Reading an antibody interface through its mutants

The target is an ASCH domain-containing protein from a Candidatus Pacearchaeota archaeon: MSESILRFAKGYKESIERGEKKITIRKGIVKDIFPYSLQRTNLGFLLKIKSVLYTTFGRVPISDYKDDGFKTHIELMQKMGEFYTDVVLEDMCTVIRFEKGG

The starting binder is an antibody Fv: VH: QVQLVQSGSELKKPGASVKVSCKASGYTRTGYKINWVRQAPGQGLEWMGWIFVAIGVTTYAQGFTGRFVFSLDTSVSTAYLQISSLKAEDTAVYYCARGGITIDDEGNPVRRLDVWGQGTTVTVSS VL: DIQMTQSPSTLSASVGDRVTITCRASQSIDTFLAWYQQKPGKAPKLLIYKASTLQSGVPSRFSGSGSGTEFTLTISSLQPDDFATYYCQQTYNERGTFGQGTKLEIK

Computed backbone of the complex, before any changes:
Amino acid sequence: MSESILRFAKGYKESIERGEKKITIRKGIVKDIFPYSLQRTNLGFLLKIKSVLYTTFGRVPISDYKDDGFKTHIELMQKMGEFYTDVVLEDMCTVIRFEKGG
Amino acid sequence: QVQLVQSGSELKKPGASVKVSCKASGYTRTGYKINWVRQAPGQGLEWMGWIFVAIGVTTYAQGFTGRFVFSLDTSVSTAYLQISSLKAEDTAVYYCARGGITIDDEGNPVRRLDVWGQGTTVTVSS
Amino acid sequence: DIQMTQSPSTLSASVGDRVTITCRASQSIDTFLAWYQQKPGKAPKLLIYKASTLQSGVPSRFSGSGSGTEFTLTISSLQPDDFATYYCQQTYNERGTFGQGTKLEIK
Repeated sequence: MSESILRFAKGYKESIERGEKKITIRKGIVKDIFPYSLQRTNLGFLLKIKSVLYTTFGRVPISDYKDDGFKTHIELMQKMGEFYTDVVLEDMCTVIRFEKGG
Repeated sequence: QVQLVQSGSELKKPGASVKVSCKASGYTRTGYKINWVRQAPGQGLEWMGWIFVAIGVTTYAQGFTGRFVFSLDTSVSTAYLQISSLKAEDTAVYYCARGGITIDDEGNPVRRLDVWGQGTTVTVSS
Repeated sequence: DIQMTQSPSTLSASVGDRVTITCRASQSIDTFLAWYQQKPGKAPKLLIYKASTLQSGVPSRFSGSGSGTEFTLTISSLQPDDFATYYCQQTYNERGTFGQGTKLEIK
């Protein structure tokens, strides 16, 4: 189990619990989250990590951002701009697939 | 350290156009949002909207969806506000400001306008 | 858009006074509110974000509180440098609207 906490805005709690949100895309290289591990969150439950992909925002696979509810890379970047002061398509990111653990 | 430097004051006649510039310096990345804020003489601050520099997407406040256009020249790290068909009521100081964001312990984005340009006075008179 | 209403519009006070400025939102904005100070001829300066967190370099005589729809900015002992106009801004979403301002004048 990772010692770090994967943080989500509280509005995501129910959608994660229902299995509707199953991907998160984080700026940078998240090194302490591993496939097939249990991950602590700020939401009061664990996530079972299914996969971790390192790429750039401009190269996030179409299936990944569509599974996260975005129709285009522009929609993805608009959402990323809600969380990061400075984010560009060339930035490295970490695509994390998960399900509710436990 | 990011600084925002705006173009100089403008004196215009009704019906003309103006283009105010906002140049970012001290930072080479272009992934931030530039907000535009209007302040008419003796009045308060009025959020006009923003442009997301990374992808050129704009959002305009209610009341600013007509004659006001935000644009970019990323090659010189400069955002622009263009106002067409100028009216006397467009007389104001126009500020650009960067939207700063941090993530709190609960995962929420914490937003504020942390860097401001010095303002550009646009005077529209007959 | 979320509307922000400040009160009072103008406040007269003396050096050394404690003053309180209020800001009301048209809907709950949790704690996502910023306060700015503006002096004549100058750009606004960020004082407080997330209702109560002081920006780096802001004197400790400034404090903020509130959540939901009601917020306050307090200056515990006015200094000459504090006579200015103060604005709140909701930061709950990316359409960050301002209050109309409160002018703090020397009595």

Binder residues are labelled HC (heavy chain) or LC (light chain), and unlabelled residues belong to the target. Numbering is sequential along each chain. All structures and effects on binding are computed, not measured.

The site combines a helical stretch including M77, Q78, G81, E82 and F83, the following loop from Y84 to D91, and nearby loop residues including R7 to K10. CDR-H1 meets the acidic D86 and D91, CDR-H2 lies against the helix, and CDR-H3 gathers around F83 and T85. This design is our first baseline, and each mutant is built on, and compared with, the best design so far.

The first mutant, HC G31Y with HC I101S, gives a large loss in predicted affinity. In the baseline, the backbone of HC G31 hydrogen-bonds to D86 and V87, while HC I101 packs against F83, Y84 and T85. The mutant has no reliable pose, so we can only infer that tyrosine crowds a close backbone approach, or that serine gives up needed hydrophobic surface.

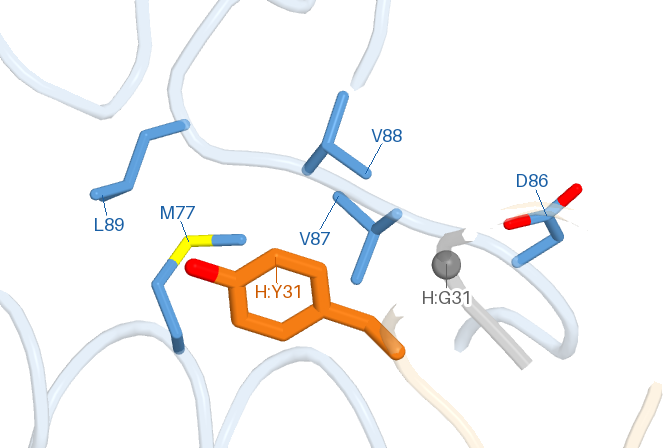
HC G31Y near D86, V87 and V88, with the old side chain gray, the new one orange and target residues blue. Here and below, any dashes link polar atoms that lie close in one sampled model; the text follows the consensus of the predictions, so the two can differ.

In the mutant with HC G100N and LC Y92D, the modelled bond with the target is stronger than in the baseline. HC G100 only grazes T85, whereas asparagine hydrogen-bonds to it. LC Y92 has no steady partner, whereas aspartate forms a salt bridge with K10. LC D30 and HC N108 also engage K10, and HC N108 packs on A9, although HC Y27 lets go of D86. Giving polar target groups complementary partners plausibly explains the gain, and this becomes the baseline.

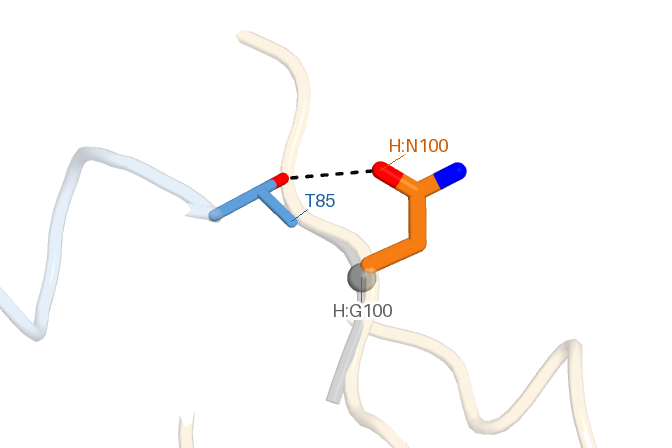
HC G100N beside T85.

Computationally, the binder carrying HC R29Y and HC I103T binds far less favorably than the baseline. HC R29 forms salt bridges with D86 and D91, despite the like charge of K27 nearby, and HC I103 packs on F83. No dependable pose emerges, but tyrosine cannot supply the charge and threonine offers less nonpolar surface.

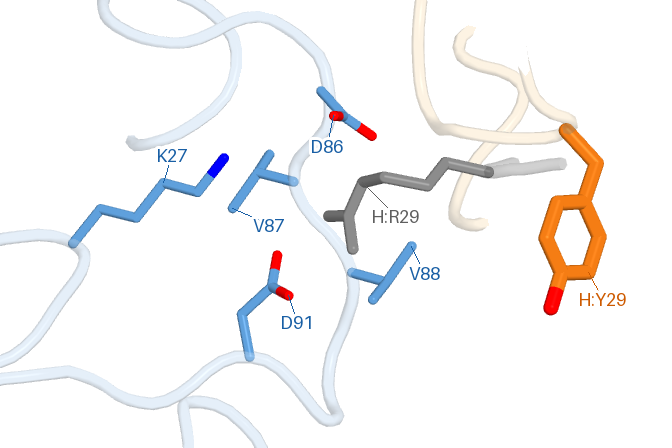
HC R29Y near K27, D86 and D91.

For HC R29T with HC R111W, the predicted verdict is strong destabilization of binding. Threonine cannot make the arginine's salt bridges, and a bulky ring replaces HC R111, which only brushes E82. The new contacts are too uncertain to read.

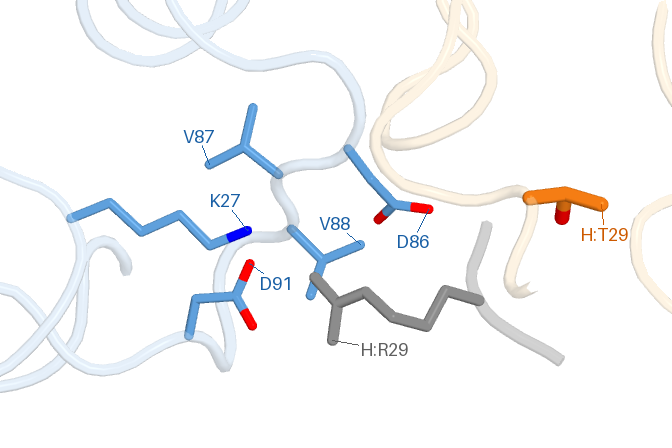
HC R29T near K27, D86 and D91, with the mutant laid onto the baseline's pose.

Our model estimates that HC R29T with HC T30S greatly diminishes binding. The pose is again unresolved. HC T30 has only slight contact with D86 and V88, and serine is a conservative replacement, so suspicion falls mainly on the missing arginine.

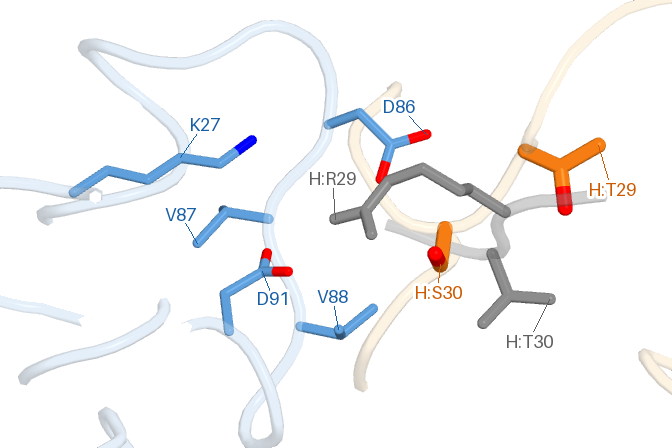
HC R29T and HC T30S near D86, V88 and D91, with the mutant laid onto the baseline's pose.

The pair HC G99I and LC T31I gives a gain in predicted affinity. HC I99 skims T85 just as glycine does, and LC position 31 has no steady contact before or after. Elsewhere, HC Y27 recovers its hydrogen bond to D86 and HC N108 leaves A9. Direct contacts at the mutated positions do not explain the gain. Both mutations enter the baseline.

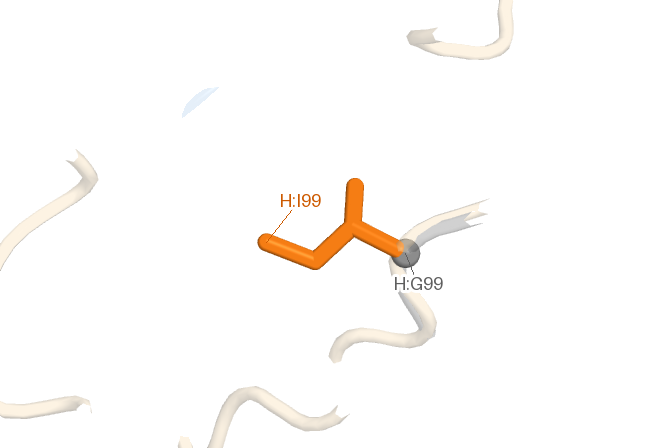
HC G99I, with no target residue close enough to draw.

With HC F52M and LC I31S, the modelled bond is stronger than in the baseline. HC F52 packs on Q78, G81 and V87, while methionine lies against M77 and G81. HC K33 stops packing on G81 and HC A54 on V88, and LC position 31 still has no steady partner. A flexible hydrophobic chain may suit the helix better than a rigid ring, though the serine could act indirectly. This is the new baseline.

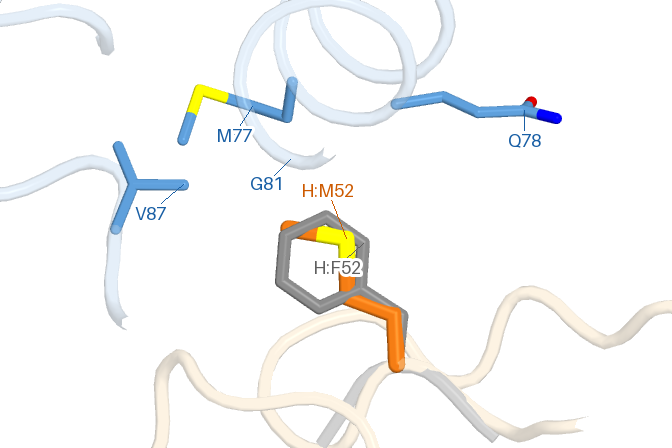
HC F52M among M77, Q78, G81 and V87.

Computationally, the binder carrying HC G31H and HC N100Q compares very unfavorably with the baseline. Histidine packs on V88, but glycine's backbone hydrogen bonds to D86 and V87 are gone. Glutamine keeps the hydrogen bond to T85 and adds packing, so HC position 31 is the likelier cause. As with tyrosine, a side chain there probably holds the backbones apart.

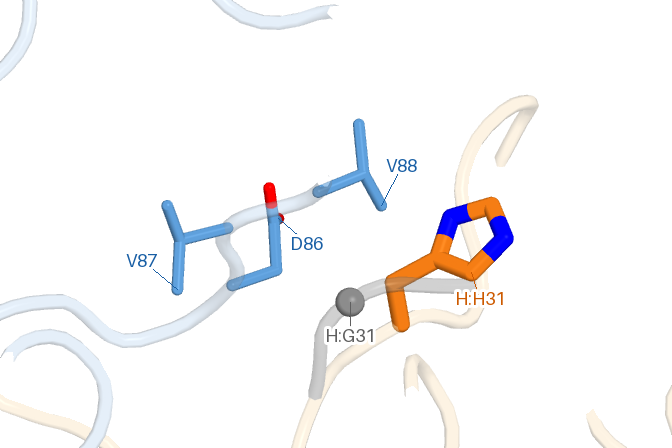
HC G31H near D86, V87 and V88.

For HC N108F with LC F32I, the prediction is strongly destabilizing for binding. HC position 108 trades a hydrogen bond to the K10 backbone for packing on A9 and K10, and LC position 32 loses its slight touch on K10. The salt bridges from LC D30 and LC D92 vanish, and a new one from HC E106 to K10 apparently cannot compensate.

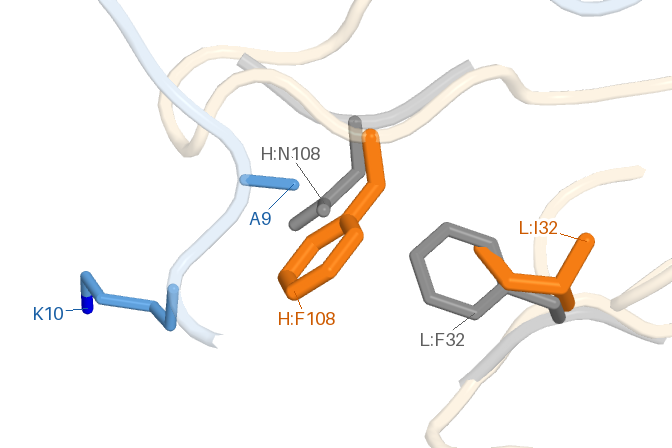
HC N108F and LC F32I near A9 and K10.

Our model estimates that HC R29M with HC N100D sharply weakens binding. Methionine is long but uncharged, and makes no steady contact in place of the salt bridges. Aspartate loses the hydrogen bond to T85. HC Y32 now packs on T85, but HC G31 loses its bond to D86, suggesting that the arginine helps seat the whole loop.

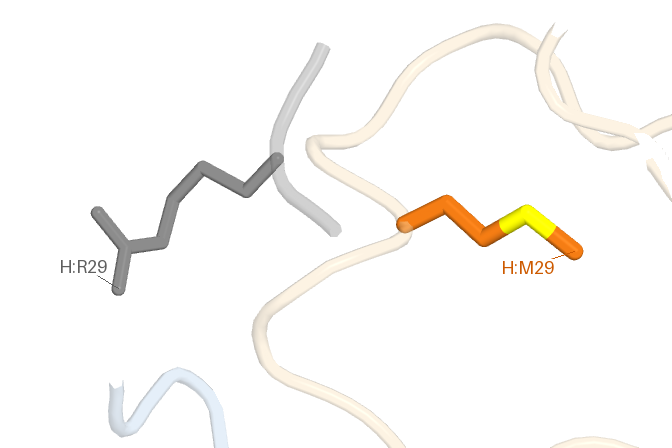
HC R29M, with the baseline binder laid onto the new pose and no target residue close enough to draw.

Combining HC G31Q and HC M52T brings a large drop in predicted affinity. No trustworthy pose is found. Glutamine may obstruct the backbone pairing with V87, and threonine may be too short to replace methionine against M77 and G81.

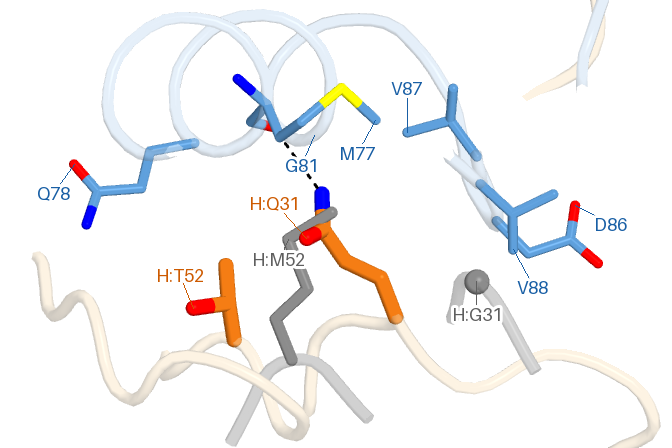
HC G31Q and HC M52T near M77, G81, D86 and V87.

In the mutant with HC Y32R and LC E94D, the modelled bond is weaker than in the baseline. Arginine turns a marginal contact with T85 and D86 into a salt bridge with D86. Aspartate keeps the like charge near E82 but loses glutamate's packing there, and HC I55 comes off M77. An added salt bridge does not guarantee a net gain.

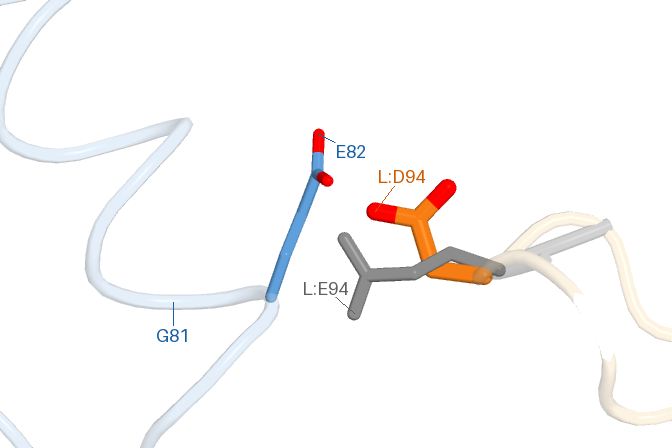
LC E94D near G81 and E82.

Computationally, the binder carrying HC A54G and LC D92K binds much less favorably than the baseline. Glycine gives up only light contact with V87 and V88. Lysine abolishes the aspartate's salt bridge with K10, and LC D30 and HC N108 lose their bonds to K10 too. The charge reversal is the more plausible cause.

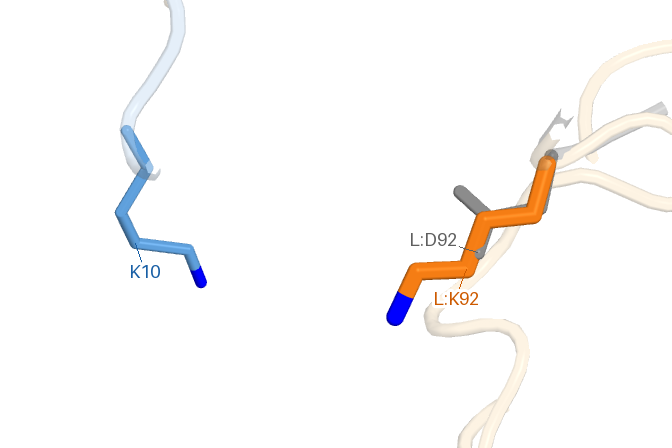
LC D92K near K10.

For HC N108S with HC P109M, the computed verdict is strong destabilization. Serine loses asparagine's hydrogen bond to the K10 backbone. Methionine keeps proline's packing on F83 and, along with HC I101, gains contact with E82, but the LC salt bridges to K10 disappear. Asparagine and the rigid proline may help hold that arrangement together.

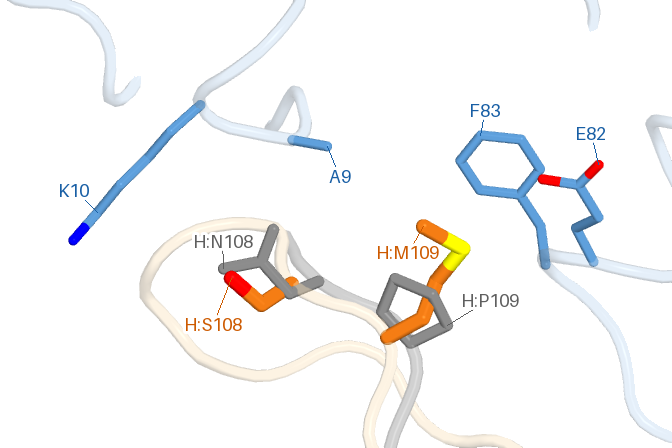
HC N108S and HC P109M near A9, K10, E82 and F83.

Our model estimates that HC Y32T with HC V57A diminishes binding. Threonine gains a hydrogen bond to the T85 backbone where tyrosine makes little contact, and alanine packs on Q78 as valine does. The contacts do not explain the loss, though both side chains shrink.

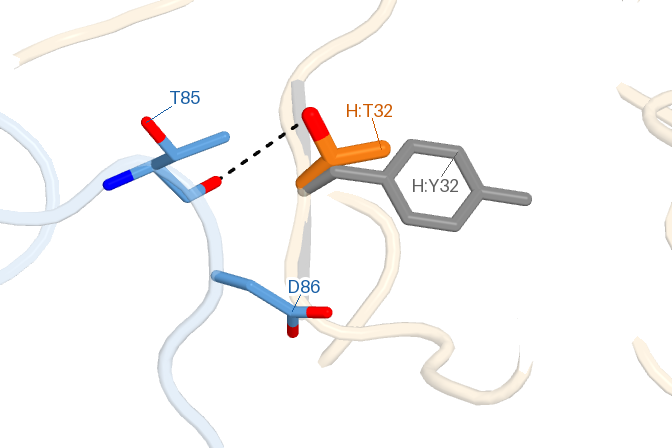
HC Y32T near T85 and D86.

The pair HC Y27E and HC P109A gives a loss in predicted affinity. Glutamate drops tyrosine's hydrogen bond to D86, plausibly because an acid is a poor partner for another acid. Alanine still packs on F83 but lacks proline's rigidity, and HC I55 leaves M77.

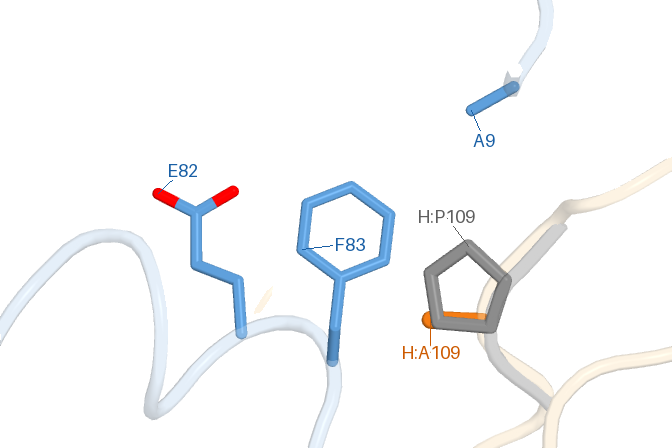
HC P109A near A9, E82 and F83.

The best design overall carries HC F52M, HC G99I, HC G100N, LC T31S and LC Y92D. It is predicted to bind far better than the start, with a confidently modelled interface.

Its sequence is: VH: QVQLVQSGSELKKPGASVKVSCKASGYTRTGYKINWVRQAPGQGLEWMGWIMVAIGVTTYAQGFTGRFVFSLDTSVSTAYLQISSLKAEDTAVYYCARINITIDDEGNPVRRLDVWGQGTTVTVSS VL: DIQMTQSPSTLSASVGDRVTITCRASQSIDSFLAWYQQKPGKAPKLLIYKASTLQSGVPSRFSGSGSGTEFTLTISSLQPDDFATYYCQQTDNERGTFGQGTKLEIK

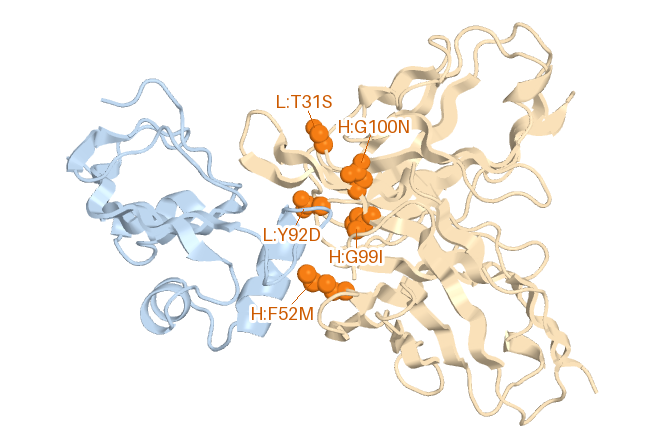
The final complex, with the target pale blue, the binder pale orange and side chains that differ from the start as orange spheres.

What does this target want? Because mutations come in pairs, individual roles remain inferences. At the loop carrying D86, V87 and D91, the predictions favor arginine at HC 29 for salt bridges, glycine at HC 31 for close backbone pairing, and tyrosine at HC 27 for a hydrogen bond. At T85 they favor a neutral amide, asparagine at HC 100. Around K10 they favor acids at LC 30 and LC 92, with asparagine at HC 108 bonding to the backbone. The helix is best met by hydrophobic residues, with methionine at HC 52 and isoleucine at HC 55 on M77, and HC I101, HC I103 and HC P109 around F83.

The predictions argue against removing the charge at HC 29, adding bulk at HC 31, placing a positive charge at LC 92, or shrinking the hydrophobic side chains. They also disfavor new contacts that come at the expense of the bonds to D86 or K10.